# Fitting a minibinder to a bacterial metal-sensitive regulator

How does a small protein grip a surface that is both oily and charged? The site on this target, a metal-sensitive transcriptional regulator from bacteria, is mostly helical, with leucines, isoleucines and valines set among lysines and acidic residues. A binder must cover the nonpolar groups while giving nearby charges water or a partner. Every structure and effect described here is a prediction, and no binding measurements are involved.

Target sequence: MFGEDLKKDLLTRLAKIEGQVRGIAKMIESDKYCIDIINQVSAVRGALDKVALKILKKHVNTCVVNAIKSDKSEEIIEELIKTIDRYLK

Starting binder, a 94-residue minibinder: SSEEAARDAEFGKELDGLIAAAEKLRKELETVKPEELDALRQKMLSVLSKLPKAEVRMAKESDTPEAKKMIAQAKQATDEVFDLLFAQRQKANQ

A model of the two together, with the target as the first chain:
């Protein structure tokens, strides 16, 4: 699970992303230049990718900690490798 | 013991290899064309999966100051690989 600091960071980032999406809607309503709108869409996509990366990095660290404490470490690491493989597809 | 020293030395070579592979992959990711990113998938899987295995091995078998330093280097290198992968995937989607 997420710690309190990471959870707060992720939720803060998502709140900013919500505002960015609403801003894109306003740009469309105001007939803003299409390239400016596309650039903002790209910024939102990048912000979401950063959220996903932080979650994945936390998951990797959690799996390592669990594997160190477990007598089933090979199973835990094998499942982590499958998760990384799916991510890379 | 001489067995422990041999194990620690062998692990050190493994960690050197991981660090070098991660740095080479990072350079490849910096110049990869979007259509060629899939060709790097097995290298990415290999590099990104080796760090968690090495961390577990260090904790259970070879917890030395040198191994700790090398694990920190490997973590930084693979962290950069993850970051660059995200950046390249974002560009490929445009």
């Amino acid at each position: 699970m997420f710690g309190e600091d990471l959870k707060k960071d992720l939720l803060t980032r998502l709140a900013k992303i919500e505002g960015q999406v609403r801003g894109i809607a306003k740009m469309i309503e105001s007939d803003k230049y299409c390239i400016d709108i596309i650039n903002q869409v790209s910024a939102v996509r990048g912000a979401l990718d950063k959220v996903a990366l932080k979650i994945l990095k936390k998951h990797v660290n959690t799996c390592v900690v669990n594997a160190i404490k477990s007598d089933k470490s090979e199973e835990i690491i094998e499942e982590l490798i499958k998760t990384i493989d799916r991510y890379l597809k | 013991s001489s067995e422990e020293a041999a194990r620690d030395a062998e692990f050190g070579k493994e960690l050197d290899g991981l660090i070098a592979a991660a740095e080479k992959l990072r350079k490849e990711l910096e110049t990869v064309k979007p259509e060629e990113l899939d060709a790097l998938r097995q290298k990415m899987l290999s590099v990104l999966s080796k760090l968690p295995k090495a961390e577990v091995r260090m904790a259970k078998e070879s917890d030395t100051p040198e191994a700790k330093k090398m694990i920190a280097q490997a973590k930084q290198a693979t962290d950069e690989v993850f970051d660059l992968l995200f950046a390249q995937r974002q560009k490929a989607n445009q």

The binder meets the target through its second and third helices. All substitutions are in the binder, and each mutant is made from, and compared with, the best design so far.

## D79K

Q: Binder D79, in helix 3, forms a salt bridge with target K57. What does reversing its charge do?

A: The mutant is inferior by the score. K79 hardly reaches target K57, and the likely cost is trading an attractive pair for two neighboring positive charges.

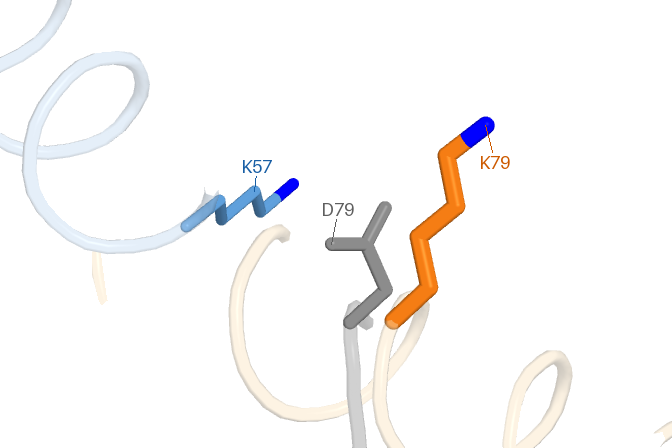
D79K beside target K57, with the old side chain in gray, the new one in orange and the target in blue. These views use one predicted model apiece and draw its polar contacts as dashes; some don't hold up in repeat predictions, and the text doesn't count them.

## V56D

Q: Binder V56, in helix 2, rests against target I77. How does an aspartate fare there?

A: The calculation strongly disfavors it and yields no reliable bound arrangement. Burying a carboxylate against isoleucine would strip away its water without supplying a partner, which may explain the result.

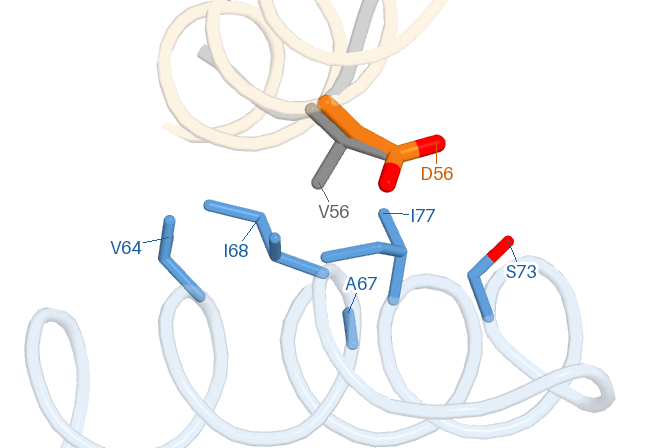
V56D laid onto the earlier design's pose, with target V64, A67, I68, S73 and I77.

## L48R/Q90R/N93Y

Q: Binder L48 lies against target I84. At the end of helix 3, Q90 grazes target S42, G46 and D49, and N93 touches target R45. What follows from two arginines and a tyrosine?

A: This mutant ranks far worse, and its placement on the target is uncertain. Putting a charge against target I84 is a plausible cause, but the three substitutions cannot be separated.

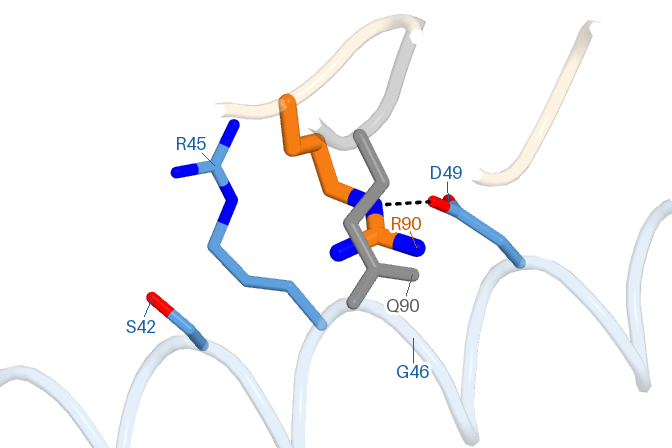
Q90R with target S42, R45, G46 and D49.

## P52I

Q: Binder P52 sits within helix 2 and contacts target L80. What happens with isoleucine in its place?

A: The substitution is predicted to stabilize the complex greatly, and the mutant becomes the best design so far. I52 meets target I77, binder L48 gains target I81, and binder K53 forms a salt bridge with target E74, although binder R89 loses a hydrogen bond. Proline lacks the backbone NH that a helix uses, so replacing it probably lets helix 2 settle while keeping a nonpolar group at the interface.

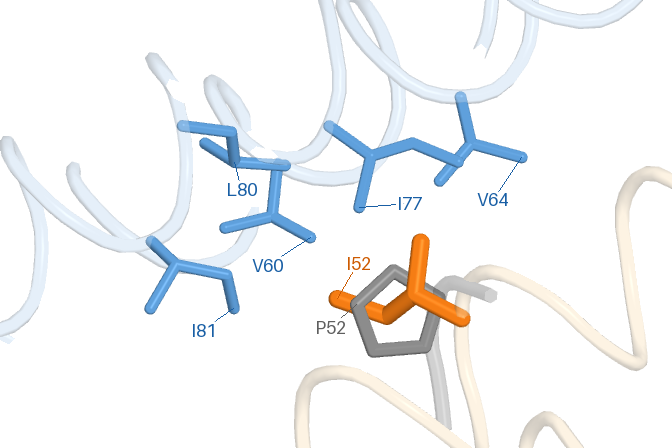
P52I with target V60, V64, I77, L80 and I81.

## L45A/F82R

Q: Binder L45 leans on target D85, while F82, in helix 3, covers target L56, K57, V60, I84 and L88. Do alanine and arginine suit these places?

A: The pair ranks worse. A45 only brushes the target. R82 contacts target L53, L56 and K57, bringing like charges together, and binder D83 loses its salt bridge to that lysine. Repulsion and reduced nonpolar contact may both contribute.

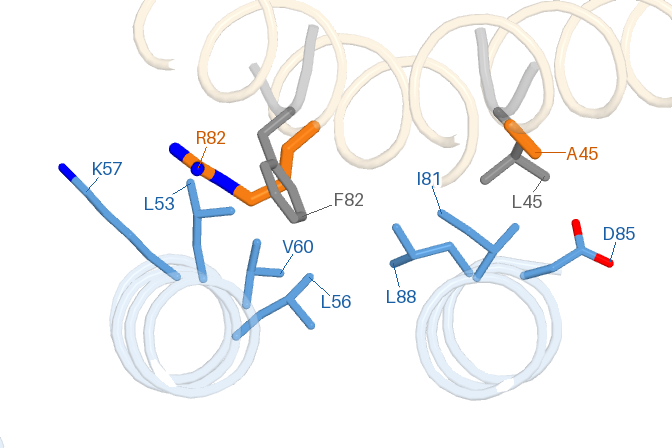
F82R and L45A with target L53, L56, K57, V60, I81, D85 and L88.

## R41L/L45Y/V56I

Q: Binder R41 makes a salt bridge with target D85 and hydrogen bonds to the backbone of target D85 and L88. L45 also touches target D85, and V56 fits against target A67, I68 and I77. What if all three become larger or less polar?

A: By the score, the mutant is far inferior. L41 has no lasting contact, Y45 scarcely meets target D85, and binder I52 loses target I77. I56 keeps the valine's partners. Losing the arginine's polar bonds could matter, as could crowding by the bigger residues.

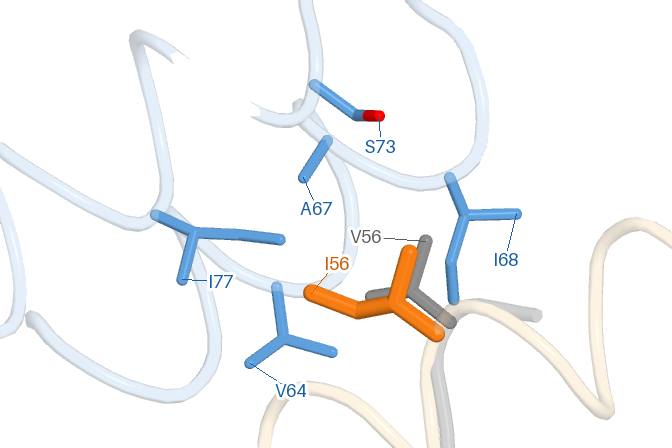
V56I with target V64, A67, I68, S73 and I77.

## F82L/F86P

Q: In helix 3, binder F82 spans target L56, K57, V60, I84 and L88, and F86 contacts target D49 and L53. What comes of replacing both rings?

A: The calculation favors this mutant, which is carried forward. L82 touches only target K57 and V60, while P86 keeps the ring's partners. Binder L45 gains target I81 and I84, and binder D79 loses its salt bridge. Less bulk may let the helices reseat, but the contacts do not clearly explain the gain, especially since proline usually strains a helix.

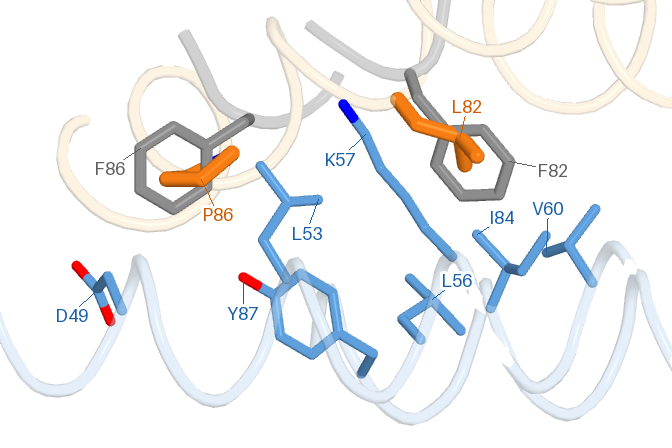
F82L and F86P with target D49, L53, L56, K57, V60, I84 and Y87.

## A59F/L82F

Q: Binder A59, in helix 2, contacts target I68, and L82 contacts target K57 and V60. How do two phenylalanines compare?

A: They are predicted to destabilize the complex. F59 still meets just target I68, and F82 adds target L56 and I84, but binder E55 and L85 lose their hold on target V64 and Y87. One or both rings may be pushing neighboring residues away.

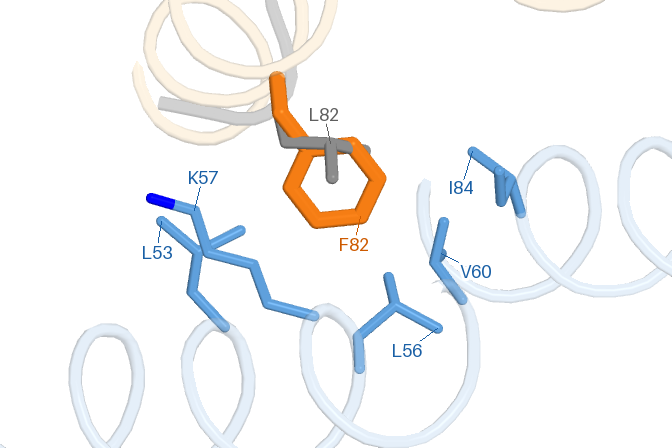
L82F with target L53, L56, K57, V60 and I84.

## R41K/L45Q/K53N

Q: Binder R41 and K53 form salt bridges with target D85 and E74, respectively. Between them, L45 covers target I81, I84, D85 and L88. Can lysine, glutamine and asparagine do these jobs?

A: The mutant is inferior by the score. Both salt bridges disappear, and Q45 hydrogen bonds to target D85 but leaves the two isoleucines. One new hydrogen bond apparently cannot repay those losses.

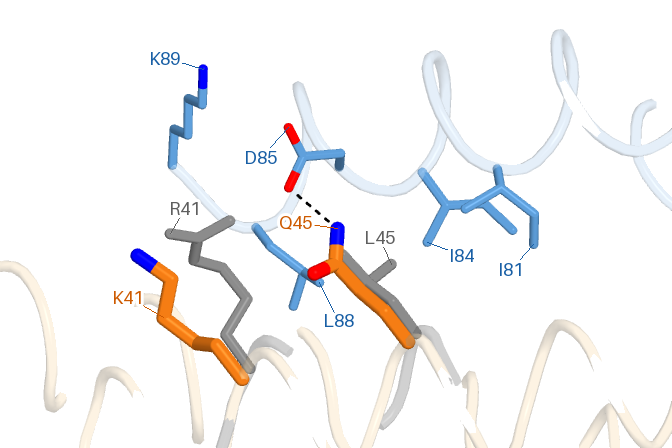
L45Q and R41K with target I81, I84, D85, L88 and K89.

## T78I

Q: Binder T78, in helix 3, only skims target V60. Does a more nonpolar side chain change anything?

A: The ranking is about the same, so threonine stays. I78 makes equally little contact, suggesting that this position lies too far out to bury much surface.

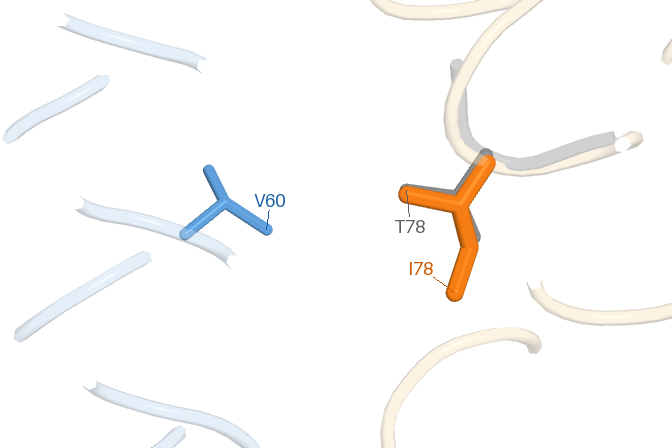
T78I beside target V60.

## D83E/P86F/Q88N

Q: In helix 3, binder D83 pairs with target K57, P86 touches target D49 and L53, and Q88 grazes target L88. What is the effect of a longer acid, a restored ring and a shorter amide?

A: This combination is superior by the score and becomes the best design so far. E83 keeps the salt bridge and also lies against target L53 and K57. F86 spreads over target A52, L53, L56, Y87 and L88, while N88 has no persistent contact. Broader burial and relief from a helical proline are likely contributors, though no substitution is isolated.

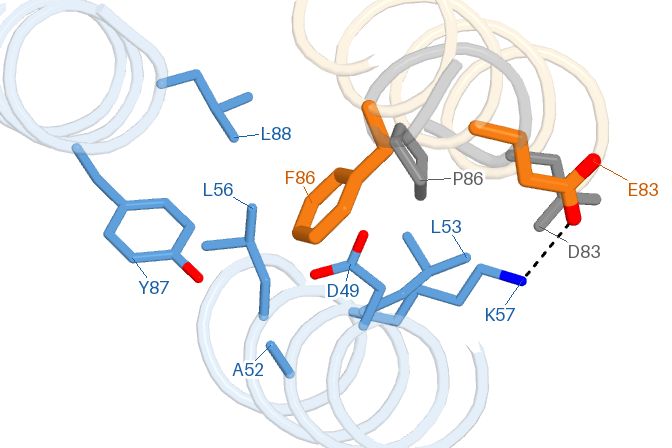
P86F and D83E with target D49, A52, L53, L56, K57, Y87 and L88.

## R41D/I52Q/R89Y

Q: Binder R41 pairs with target D85, and I52 rests on target I77. R89, late in helix 3, bonds to target D49 and the backbone of target Y87, and touches target L88. How do aspartate, glutamine and tyrosine perform?

A: The calculation disfavors them. D41 puts a negative charge beside target D85, Q52 sets a polar group against target I77, and Y89 retains only target L88. Any of these mismatches could account for the decline.

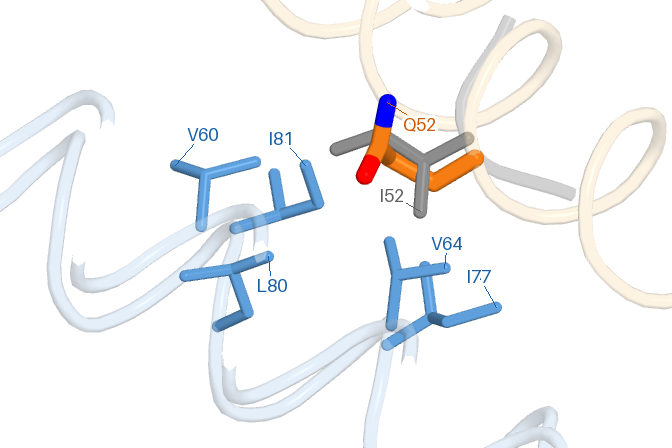
I52Q with target V60, V64, I77, L80 and I81.

## V56H/R89F/Q90F

Q: Binder V56 nestles against target A67, I68 and I77, R89 bonds to target D49 and Y87, and Q90 has no regular partner. What do three aromatic rings bring?

A: The predicted complex is greatly destabilized. H56 adds target S73 and a hydrogen bond to the backbone of target A67, but binder K60 loses target I68 and S70. F89 gives up the arginine's polar bonds, and F90 makes only glancing contact. Histidine may be too bulky for the valine's space, although it is not the only suspect.

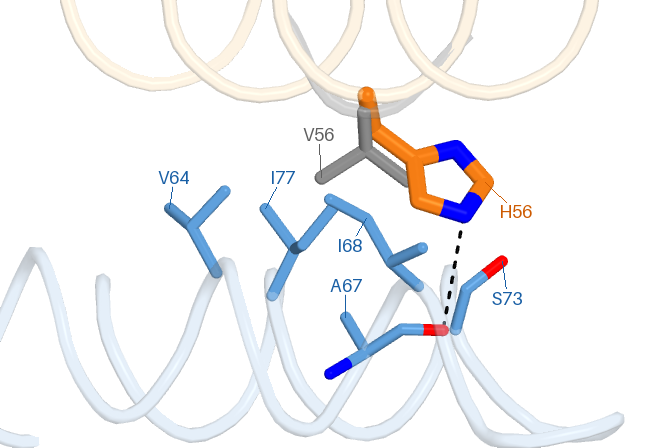
V56H with target V64, A67, I68, S73 and I77.

## S49D

Q: Binder S49, in helix 2, touches target I81. What does an acid do here?

A: The calculation shows no clear preference, and serine is kept. Binder D49 still meets target I81, while binder K53 loses its salt bridge to target E74. The position may be exposed enough to keep a carboxylate hydrated.

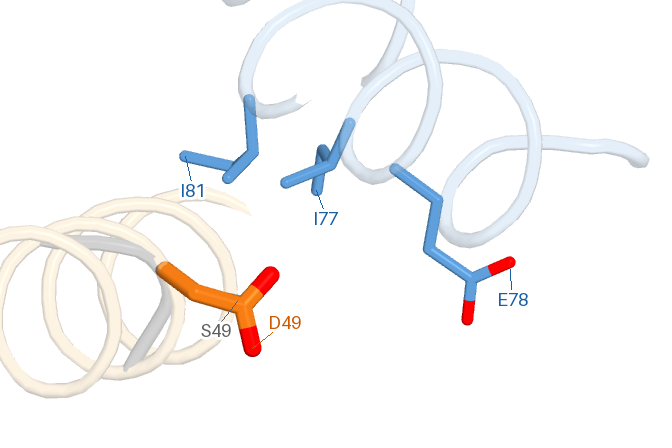
S49D with target I77, E78 and I81.

## L45K/L85F/R89L

Q: Binder L45 contacts target D85. Binder L85 and R89 both touch target L88, and the arginine also bonds to target D49 and Y87. What results from lysine, phenylalanine and leucine?

A: The mutant ranks worse. K45 gains a salt bridge with target D85 and F85 reaches target I84, but L89 cannot make the arginine's polar bonds. That loss may outweigh the additions, or the new side chains may fit poorly.

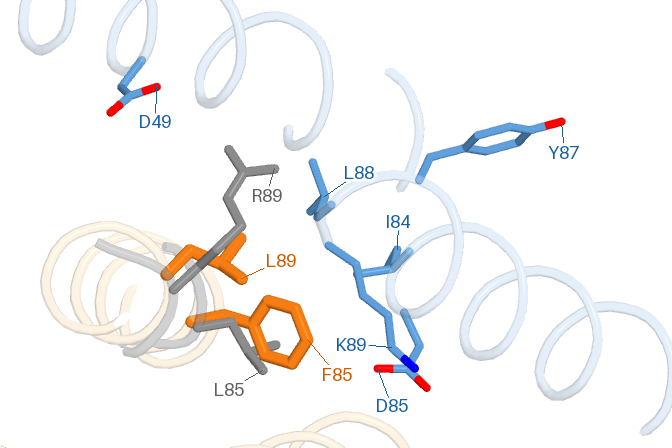
R89L and L85F with target D49, I84, D85, Y87, L88 and K89.

## Q90E

Q: Binder Q90 makes no sustained contact with the target. Does giving it a negative charge matter?

A: By the score, the two designs are about equal, and glutamine remains. E90 also finds no steady partner, so it probably faces water.

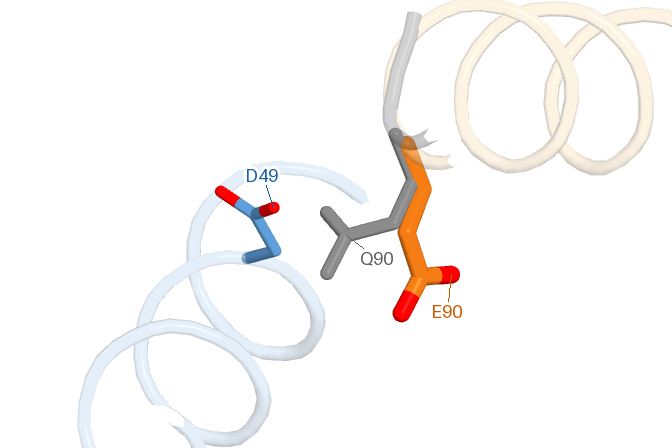
Q90E near target D49.

## I52V

Q: Binder I52 lies against target I77. What if it is one carbon smaller?

A: Predicted stability is essentially unchanged, and isoleucine is retained. V52 keeps target I77, and binder V56 picks up target V64. Either branched nonpolar residue seems adequate, consistent with the earlier gain owing much to the removal of proline.

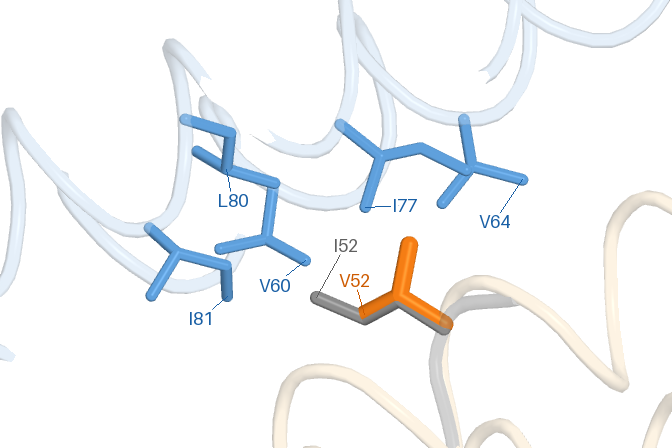
I52V with target V60, V64, I77, L80 and I81.

## L82T

Q: Binder L82 contacts target L56, K57 and V60. How does threonine fare?

A: It is disfavored by the calculation. T82 reaches only target L56, while binder L48 and L85 lose nonpolar contacts and binder R89 loses its salt bridge. Threonine is probably too short and polar to cover this patch.

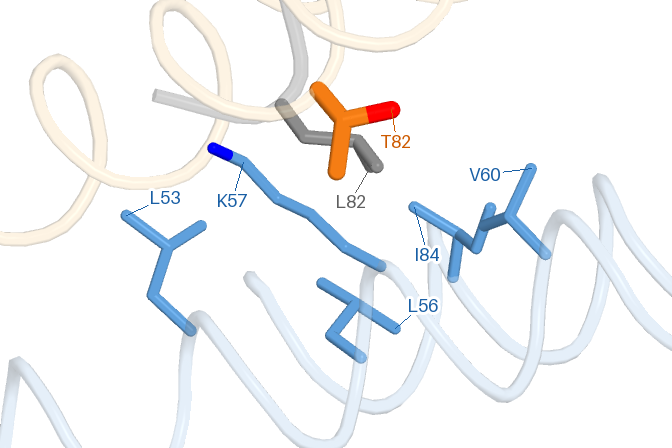
L82T with target L53, L56, K57, V60 and I84.

## The resulting design

The best design overall is the one made by D83E/P86F/Q88N. Relative to the start it carries P52I/F82L/D83E/Q88N, with F86 back in place. It ranks far better than the starting binder, and its interface is predicted with confidence.

Final sequence: SSEEAARDAEFGKELDGLIAAAEKLRKELETVKPEELDALRQKMLSVLSKLIKAEVRMAKESDTPEAKKMIAQAKQATDEVLELLFANRQKANQ

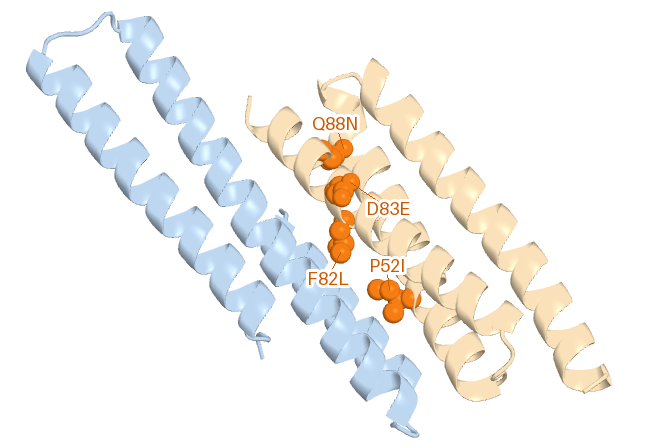
The whole final complex, with the target in pale blue, the binder in pale orange and side chains that differ from the start as orange spheres.

## What this target wants

Along binder helix 2, the predictions favor nonpolar side chains of moderate size: leucine at 48 against target I81 and I84, isoleucine or valine at 52 against target I77, and valine at 56 among target A67, I68 and I77. In helix 3, they favor leucine at 82 over target L56, K57 and V60, with phenylalanine at 86 and leucine at 85 covering the region around target L88.

Around this core, the favored design matches charges. Binder R41 pairs with target D85, K53 with target E74 and E78, E83 with target K57, and R89 with target D49. Support for these pairs, and for L48, L85 and F86, comes from the modelled contacts and from mutants with several substitutions. Binder positions 49, 78 and 90 tolerate the single substitutions tried.

The predictions argue against proline at binder position 52, an acid at 56, a small polar residue at 82 and positive charge facing target K57. They also suggest caution with extra bulk at binder positions 56 and 59, since more contacts do not reliably give a better-ranked complex.